# Shaping a minibinder against a bacterial response regulator receiver domain

A serine stands where a proline-rich loop runs into a helix, offering both its backbone and its hydroxyl group for hydrogen bonding. It is the landmark of the site on our target, a bacterial response regulator receiver domain-containing protein.

Target sequence: MPIRQKIVAVVDDDRSMLKAIERLLGARGFRVEVSLSAEAFLASGASEYADCLLLDIQLGQMSGLELRRQLAKCGCTIPVIFITAVDAESTRQEALKAGCAGFLRKPFPSHLLFAAIQKALG

Starting minibinder, 67 residues: MLSKKEIVEKIAERYRKKGYKVRVEYLDNGSILVIAYDKNGNPVDYLLVDYKVSYDSLLKYYEKVIQ

Structure prediction before any mutation:
């Protein structure tokens, strides 16, 4: 049976975080598409083909919450997992209202990330 | 008093006591990455201590993972 490699898009303005996630998910057989900003992600076109989006809330100009709302407005159904160092309940509630497949606070062990991705991929 | 770096090194030591090889990467922006490898050289766990993670949050995580 052919197995299509799953594609995980990752948006984070921290290059070190992107490198770490790329190594982590690559070792598990995922294809990883990284972007340093919400704008770069939109320009890349990955919203059209990625199977899951890992999305940092604290981004430069356009926040991760703003990106999620824009994707919803455009009819994009990609499952979104928020990842963030923000430890505020109001931020978590905004993420839930915007719709997400998961929410992870930094720091987190990688097994929680894998579980969130597997759940999002169904 | 333990520093953020010293807390992370103690977490790494705990992985080593369990038999893992451990790499600790100190990043330019102040973030710290802990990578545990099994005996075959496969990464089996990652801990990213993002520079935005507060000292108190890191300490609480450490206390949760130790005896």

All structures and binding effects described here are computed, and none has been measured.

The landmark is target Ser110, which hydrogen-bonds to Asp45 and Tyr46 on the binder's third strand. Binder Leu47, Val53 and Tyr61 rest against the preceding target loop, from Lys106 to Pro109, while binder Leu48 meets Met17 on a target helix. Each mutant is compared with the parent sequence, meaning the best design up to that point.

## 1. Y46R

Replacing Tyr46 on the binder's third strand with arginine is predicted to weaken binding, so the parent sequence stays. The tyrosine packs against target Leu24 and Ser110, and its backbone hydrogen-bonds to Ser110. The mutant cannot be placed reliably on the target. One plausible cause is repulsion between the new positive charge and nearby target Arg23.

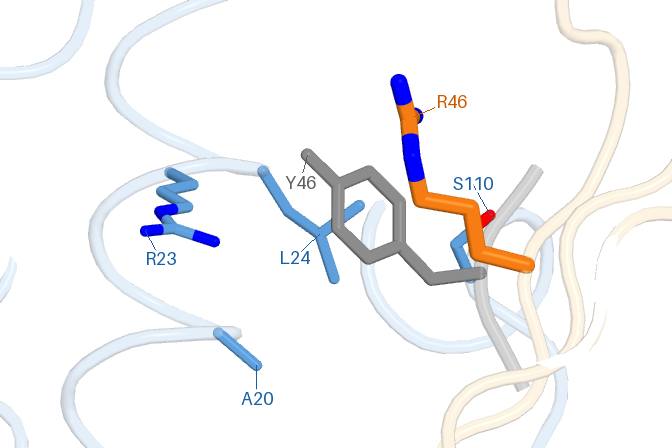
Y46R near target Ala20, Arg23, Leu24 and Ser110, with the old side chain in gray, the new one in orange and target residues in blue. Here and below, any dashes link polar atoms that lie close in one sampled model; only those that persist from model to model count as bonds in the text.

## 2. V44R

The V44R mutant, altered on the same strand, ranks about level with the parent sequence and is not kept. Binder Val44 only grazes target Ser110, and arginine adds no more than a brush with target Arg28. This position seems too peripheral for the change to matter.

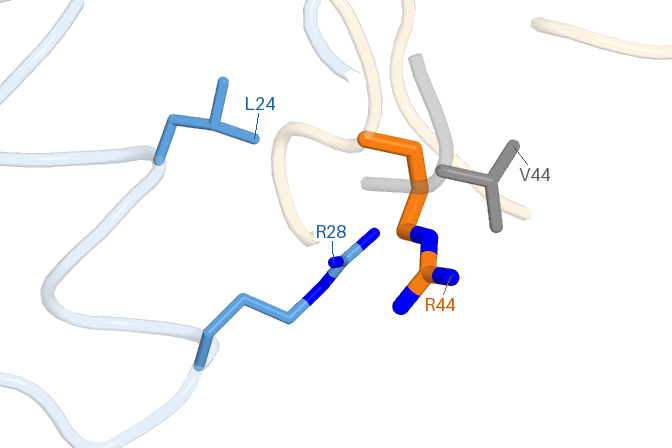
V44R beside target Leu24 and Arg28.

## 3. V53Q

With V53Q, in a binder loop, predicted affinity falls, and valine is retained. Val53 lies against target Lys106 and Pro107, whose hydrocarbon portions suit a compact nonpolar neighbor. The glutamine mutant has no dependable bound model, perhaps because a longer, polar side chain covers this patch poorly.

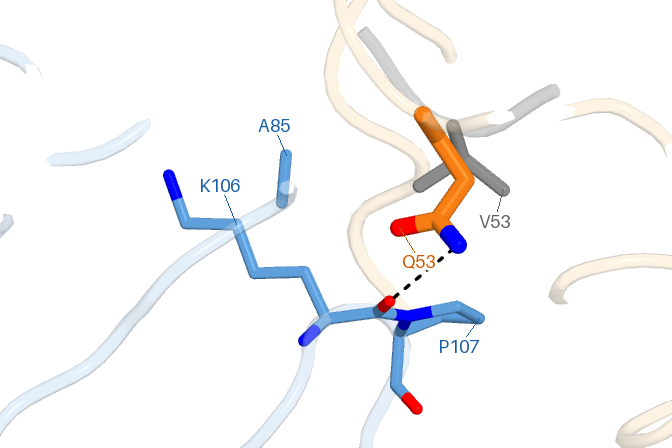
V53Q with target Ala85, Lys106 and Pro107.

## 4. D50S

D50S, in the same loop, is predicted to boost binding and enters the parent sequence. Binder Asp50 packs against target Lys106 and forms a salt bridge with it, but also sits close to the negative charge of target Asp14. Serine gives up the bridge and hydrogen-bonds to Asp14 instead. Elsewhere, binder Asn29 gains a hydrogen bond to target Ser16. Trading repulsion for hydrogen bonding apparently outweighs the lost salt bridge.

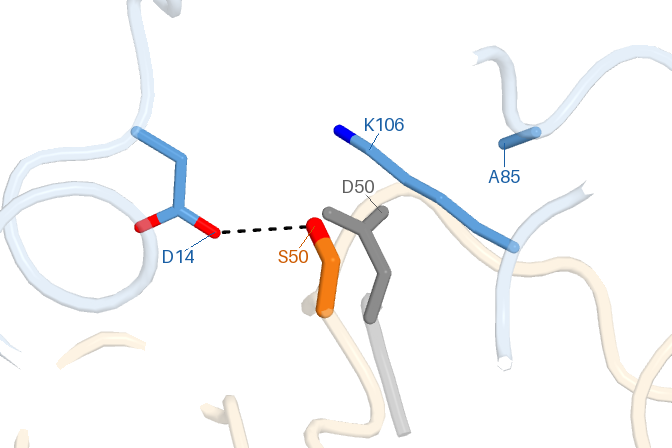
D50S among target Asp14, Ala85 and Lys106.

## 5. D45V

The predicted effect of D45V, on the third strand, is negative, and the mutation is dropped. In the parent sequence, binder Asp45 now hydrogen-bonds to the backbones and side chains of target Ser110 and His111. Valine's side chain can make no such bonds, which may be why the mutant's position on the target becomes uncertain.

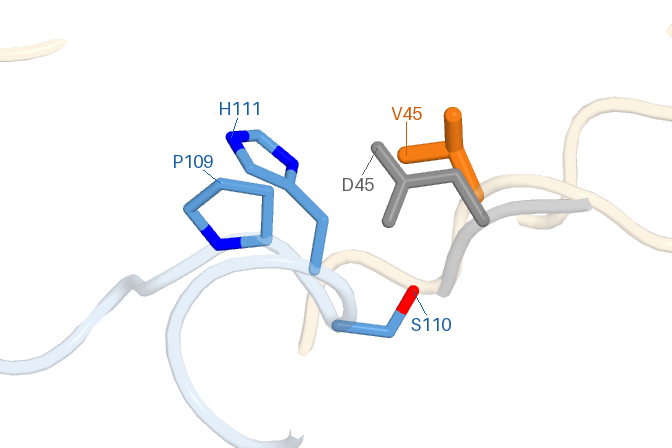
D45V facing target Pro109, Ser110 and His111.

## 6. L47F

Phenylalanine in place of binder Leu47 ranks lower, so leucine remains. From the third strand, the leucine nestles against target Pro107, Phe108 and Pro109. No trustworthy arrangement emerges for the mutant. Since both side chains are hydrophobic, the likely problem is the size and rigidity of the ring.

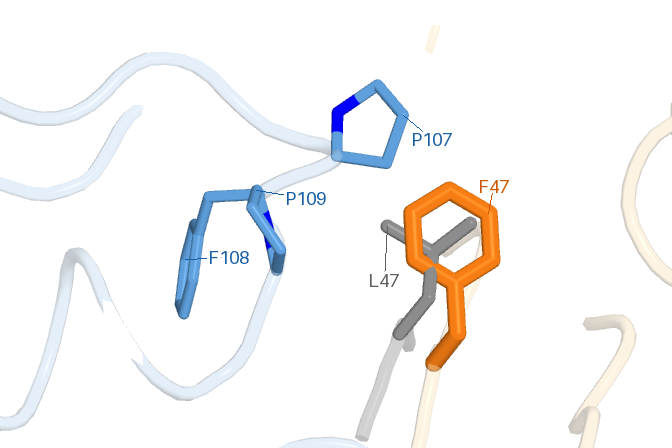
L47F against target Pro107, Phe108 and Pro109.

## 7. L48M

Predicted affinity holds roughly steady with L48M, one step along the strand, and the parent sequence is unchanged. Binder Leu48 contacts target Met17 and Ala20, whereas methionine contacts only Met17. A flexible nonpolar side chain of similar volume seems to serve about as well.

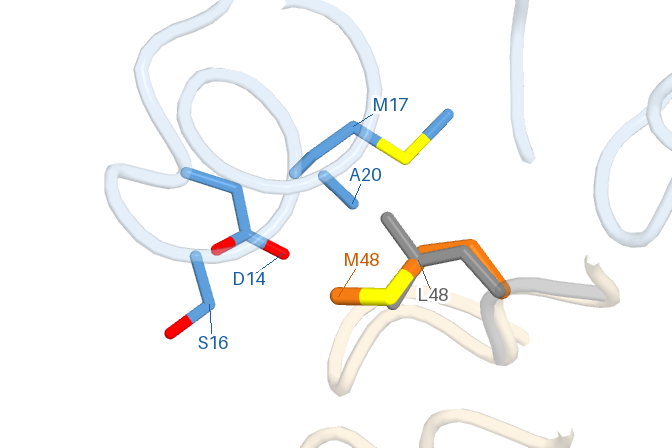
L48M near target Asp14, Ser16, Met17 and Ala20.

## 8. Y46E

Glutamate at binder position 46 is predicted to strengthen binding greatly, and Y46E joins D50S in the parent sequence. Glu46 keeps the backbone hydrogen bonding to target Ser110 and the packing against target Leu24. It loses tyrosine's packing against Ser110 but forms a salt bridge with target Arg23, which gives up its bridge to binder Glu25.

Binder Ser31 also gains a hydrogen bond to target Ser16, and binder Asp45 now packs against target His111. Together with Y46R, this result suggests that Arg23 favors a negative partner at position 46.

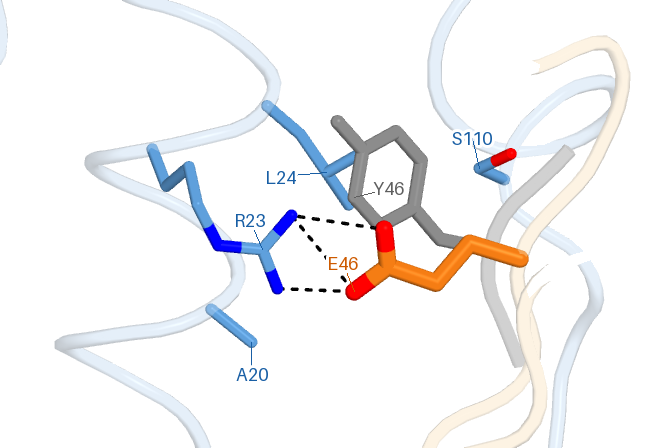
Y46E with target Ala20, Arg23, Leu24 and Ser110.

## 9. D45N

Changing binder Asp45 to asparagine makes predicted affinity fall sharply, and aspartate stays. The parent's hydrogen bonds to target Ser110 and His111 cannot be followed into the mutant, whose placement is unreliable. Asparagine has nearly the same shape but is neutral, and swaps an acceptor oxygen for a donor group. The charge probably matters because the exposed backbone NH groups at the start of a helix suit a carboxylate.

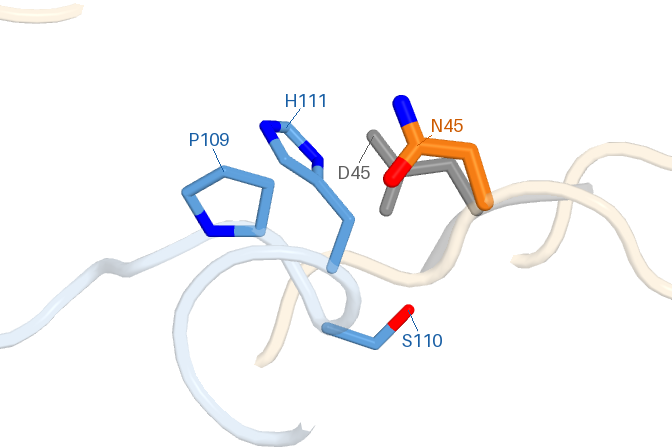
D45N beside target Pro109, Ser110 and His111.

## 10. Y61S

Y61S, on the binder's second helix, ranks far lower and is discarded. Tyr61 packs against target Pro107 and Pro109, a familiar pairing of aromatic and proline rings. Serine is presumably too small to span them, and the calculation finds no convincing complex.

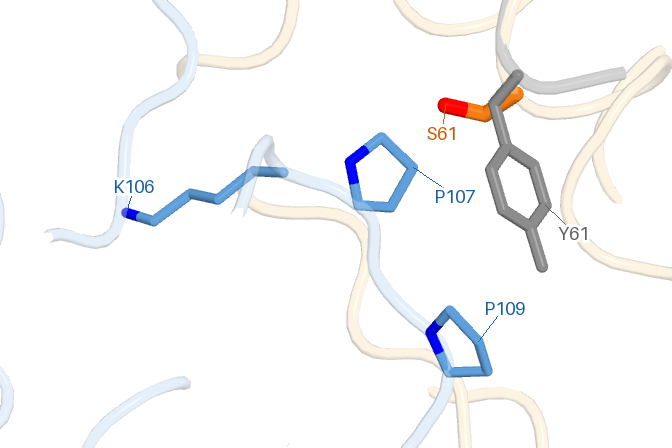
Y61S near target Lys106, Pro107 and Pro109.

## 11. D45K

Lysine at binder position 45 has a strongly negative predicted effect and is not adopted. Where aspartate accepts hydrogen bonds from target Ser110 and His111, lysine brings a long, positive side chain that can only donate them. Its bound geometry is unresolved. Valine, asparagine and lysine all lose to aspartate, pointing to a need for the carboxylate.

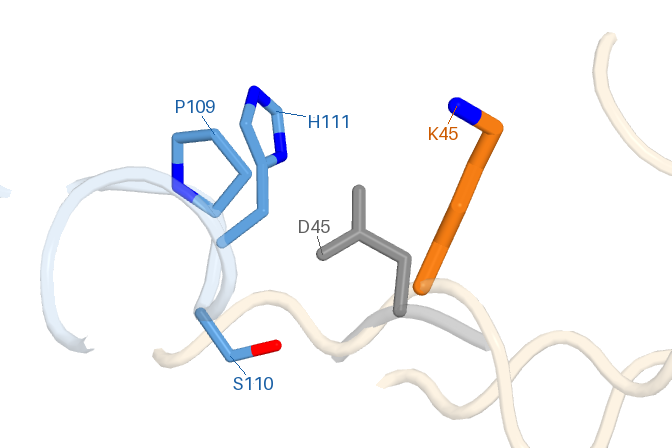
D45K with target Pro109, Ser110 and His111.

## 12. Y61L

The Y61L mutation is predicted to diminish binding substantially, so the binder keeps Tyr61. Leucine is nonpolar but lacks the broad, flat face that tyrosine offers to target Pro107 and Pro109, and this mutant cannot be positioned with any certainty. Taken with Y61S, the result implies that reach and ring shape matter beyond hydrophobicity.

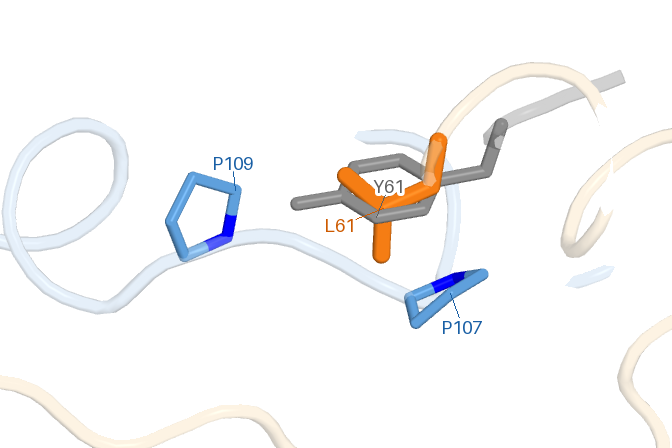
Y61L opposite target Pro107 and Pro109.

## 13. S31I

With S31I, on the binder's second strand, predicted affinity falls steeply, and serine is retained. Ser31 hydrogen-bonds to target Ser16. Isoleucine removes the hydroxyl and adds branched bulk. Either could be responsible, and without a credible model of the mutant complex we cannot separate them.

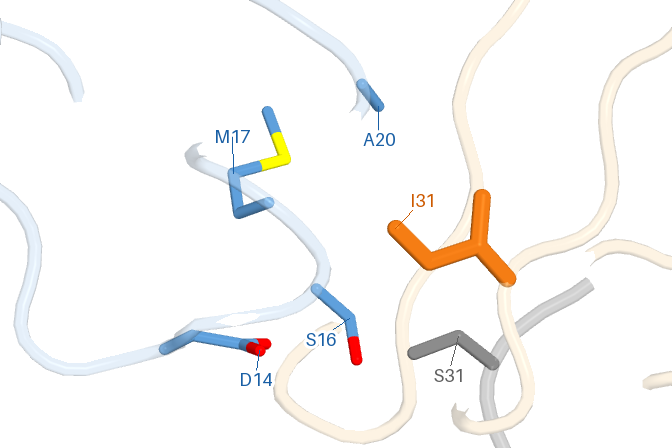
S31I near target Asp14, Ser16, Met17 and Ala20.

## 14. E46M

Methionine in place of binder Glu46 ranks far lower, leaving the parent sequence as it is. Met46 preserves the packing against target Leu24 and the backbone hydrogen bonding to target Ser110. The salt bridge to target Arg23 disappears, as does the packing of binder Asp45 against target His111. Because so much else survives, the comparison supports charge pairing as glutamate's main advantage.

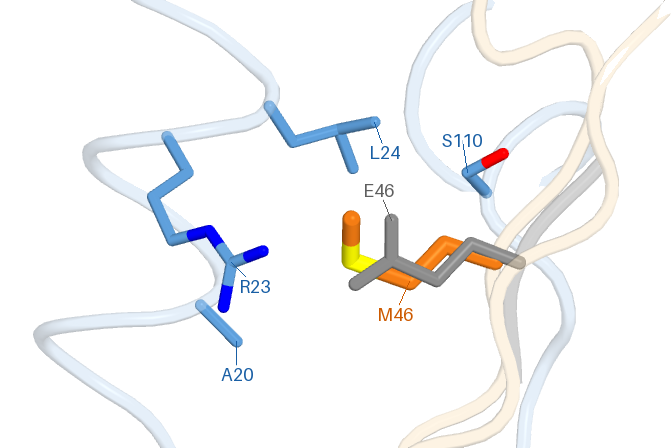
E46M among target Ala20, Arg23, Leu24 and Ser110.

## 15. S57W

S57W, on the second helix, is predicted to weaken binding severely and is set aside. Binder Ser57 hydrogen-bonds to the backbone of target Ala85, while the tryptophan mutant yields no well-defined complex. A small residue this close to the target's main chain probably leaves little room for an indole ring.

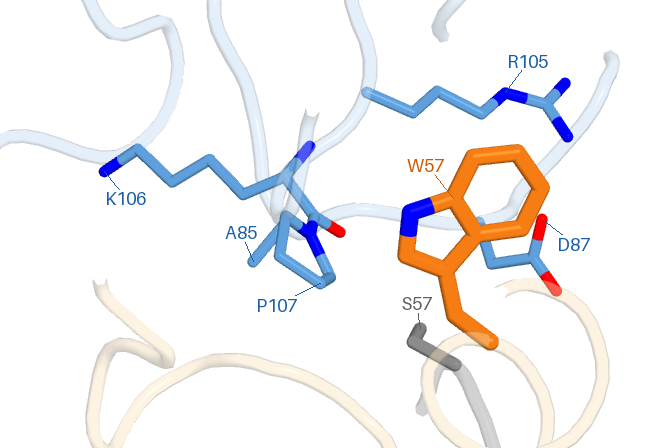
S57W with target Ala85, Asp87, Arg105, Lys106 and Pro107.

## 16. V49I

The predicted effect of V49I, on the third strand, is about neutral, and valine stays. Binder Val49 makes only glancing contact with target Pro107, whereas the longer isoleucine packs against it. An added contact does not necessarily raise a design's rank.

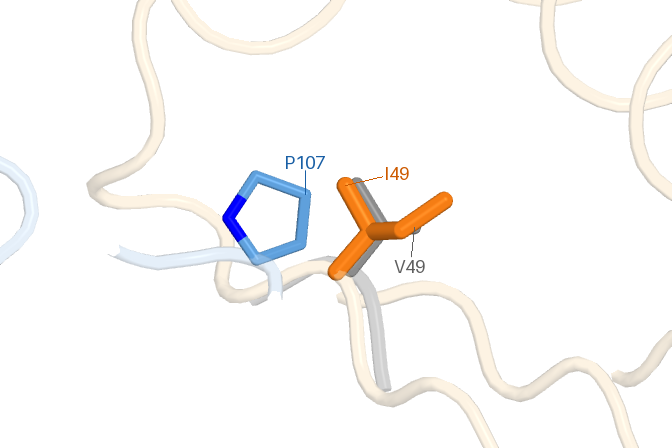
V49I next to target Pro107.

## 17. L48F

When binder Leu48 becomes phenylalanine, predicted affinity rises, and the mutation is kept. In the current parent sequence the leucine packs only against target Met17, while the ring reaches target Ser16, Met17 and Ala20. Broader coverage of this helix is the likely benefit, one that methionine does not supply in the earlier L48M mutant.

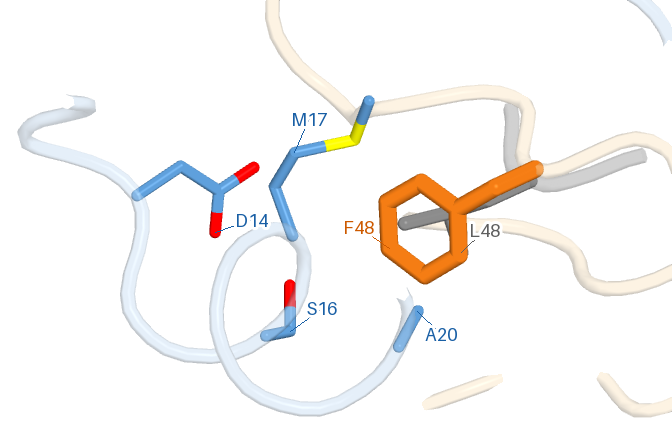
L48F against target Asp14, Ser16, Met17 and Ala20.

## What this target wants from a binder

The best design overall carries Y46E/L48F/D50S. It ranks far higher than the starting design, and its interface is modelled with confidence.

Final sequence: MLSKKEIVEKIAERYRKKGYKVRVEYLDNGSILVIAYDKNGNPVDELFVSYKVSYDSLLKYYEKVIQ

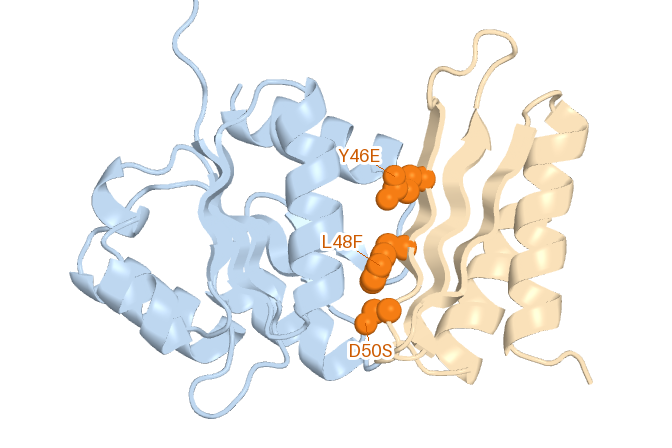
The final complex, with the target in pale blue, the binder in pale orange and the side chains of Y46E/L48F/D50S as orange spheres.

The predictions favor an interface built on the binder's third strand, with acidic residues followed by hydrophobic ones. Aspartate at position 45 engages target Ser110 and His111, and glutamate at 46 pairs with target Arg23 while its backbone bonds to Ser110. Leucine at 47 fits the target's proline-rich loop, and phenylalanine at 48 covers the helix around target Met17.

Around this strand, the models prefer compact, nonpolar Val53 and aromatic Tyr61 against the target's prolines. They favor small hydrogen-bonding serines at binder positions 31, 50 and 57, although the bonds seen earlier for Ser31 and Ser57 are not evident in the final model. That model also pairs binder Lys52 with target Asp12, Asp13 and Asp56, despite nearby target Lys106, and binder Lys60 with target Asp87. No mutant tests these binder lysines.

The predictions argue against removing the carboxylate at binder position 45 or 46, or placing like charges beside target Arg23 or Asp14. They also disfavor the bulkier residues tried at binder positions 31, 47 and 57, glutamine at 53, and loss of the ring at 61. The preferred size depends on the local surface: the same leucine-to-phenylalanine mutation is predicted to weaken binding at position 47 and strengthen it at 48.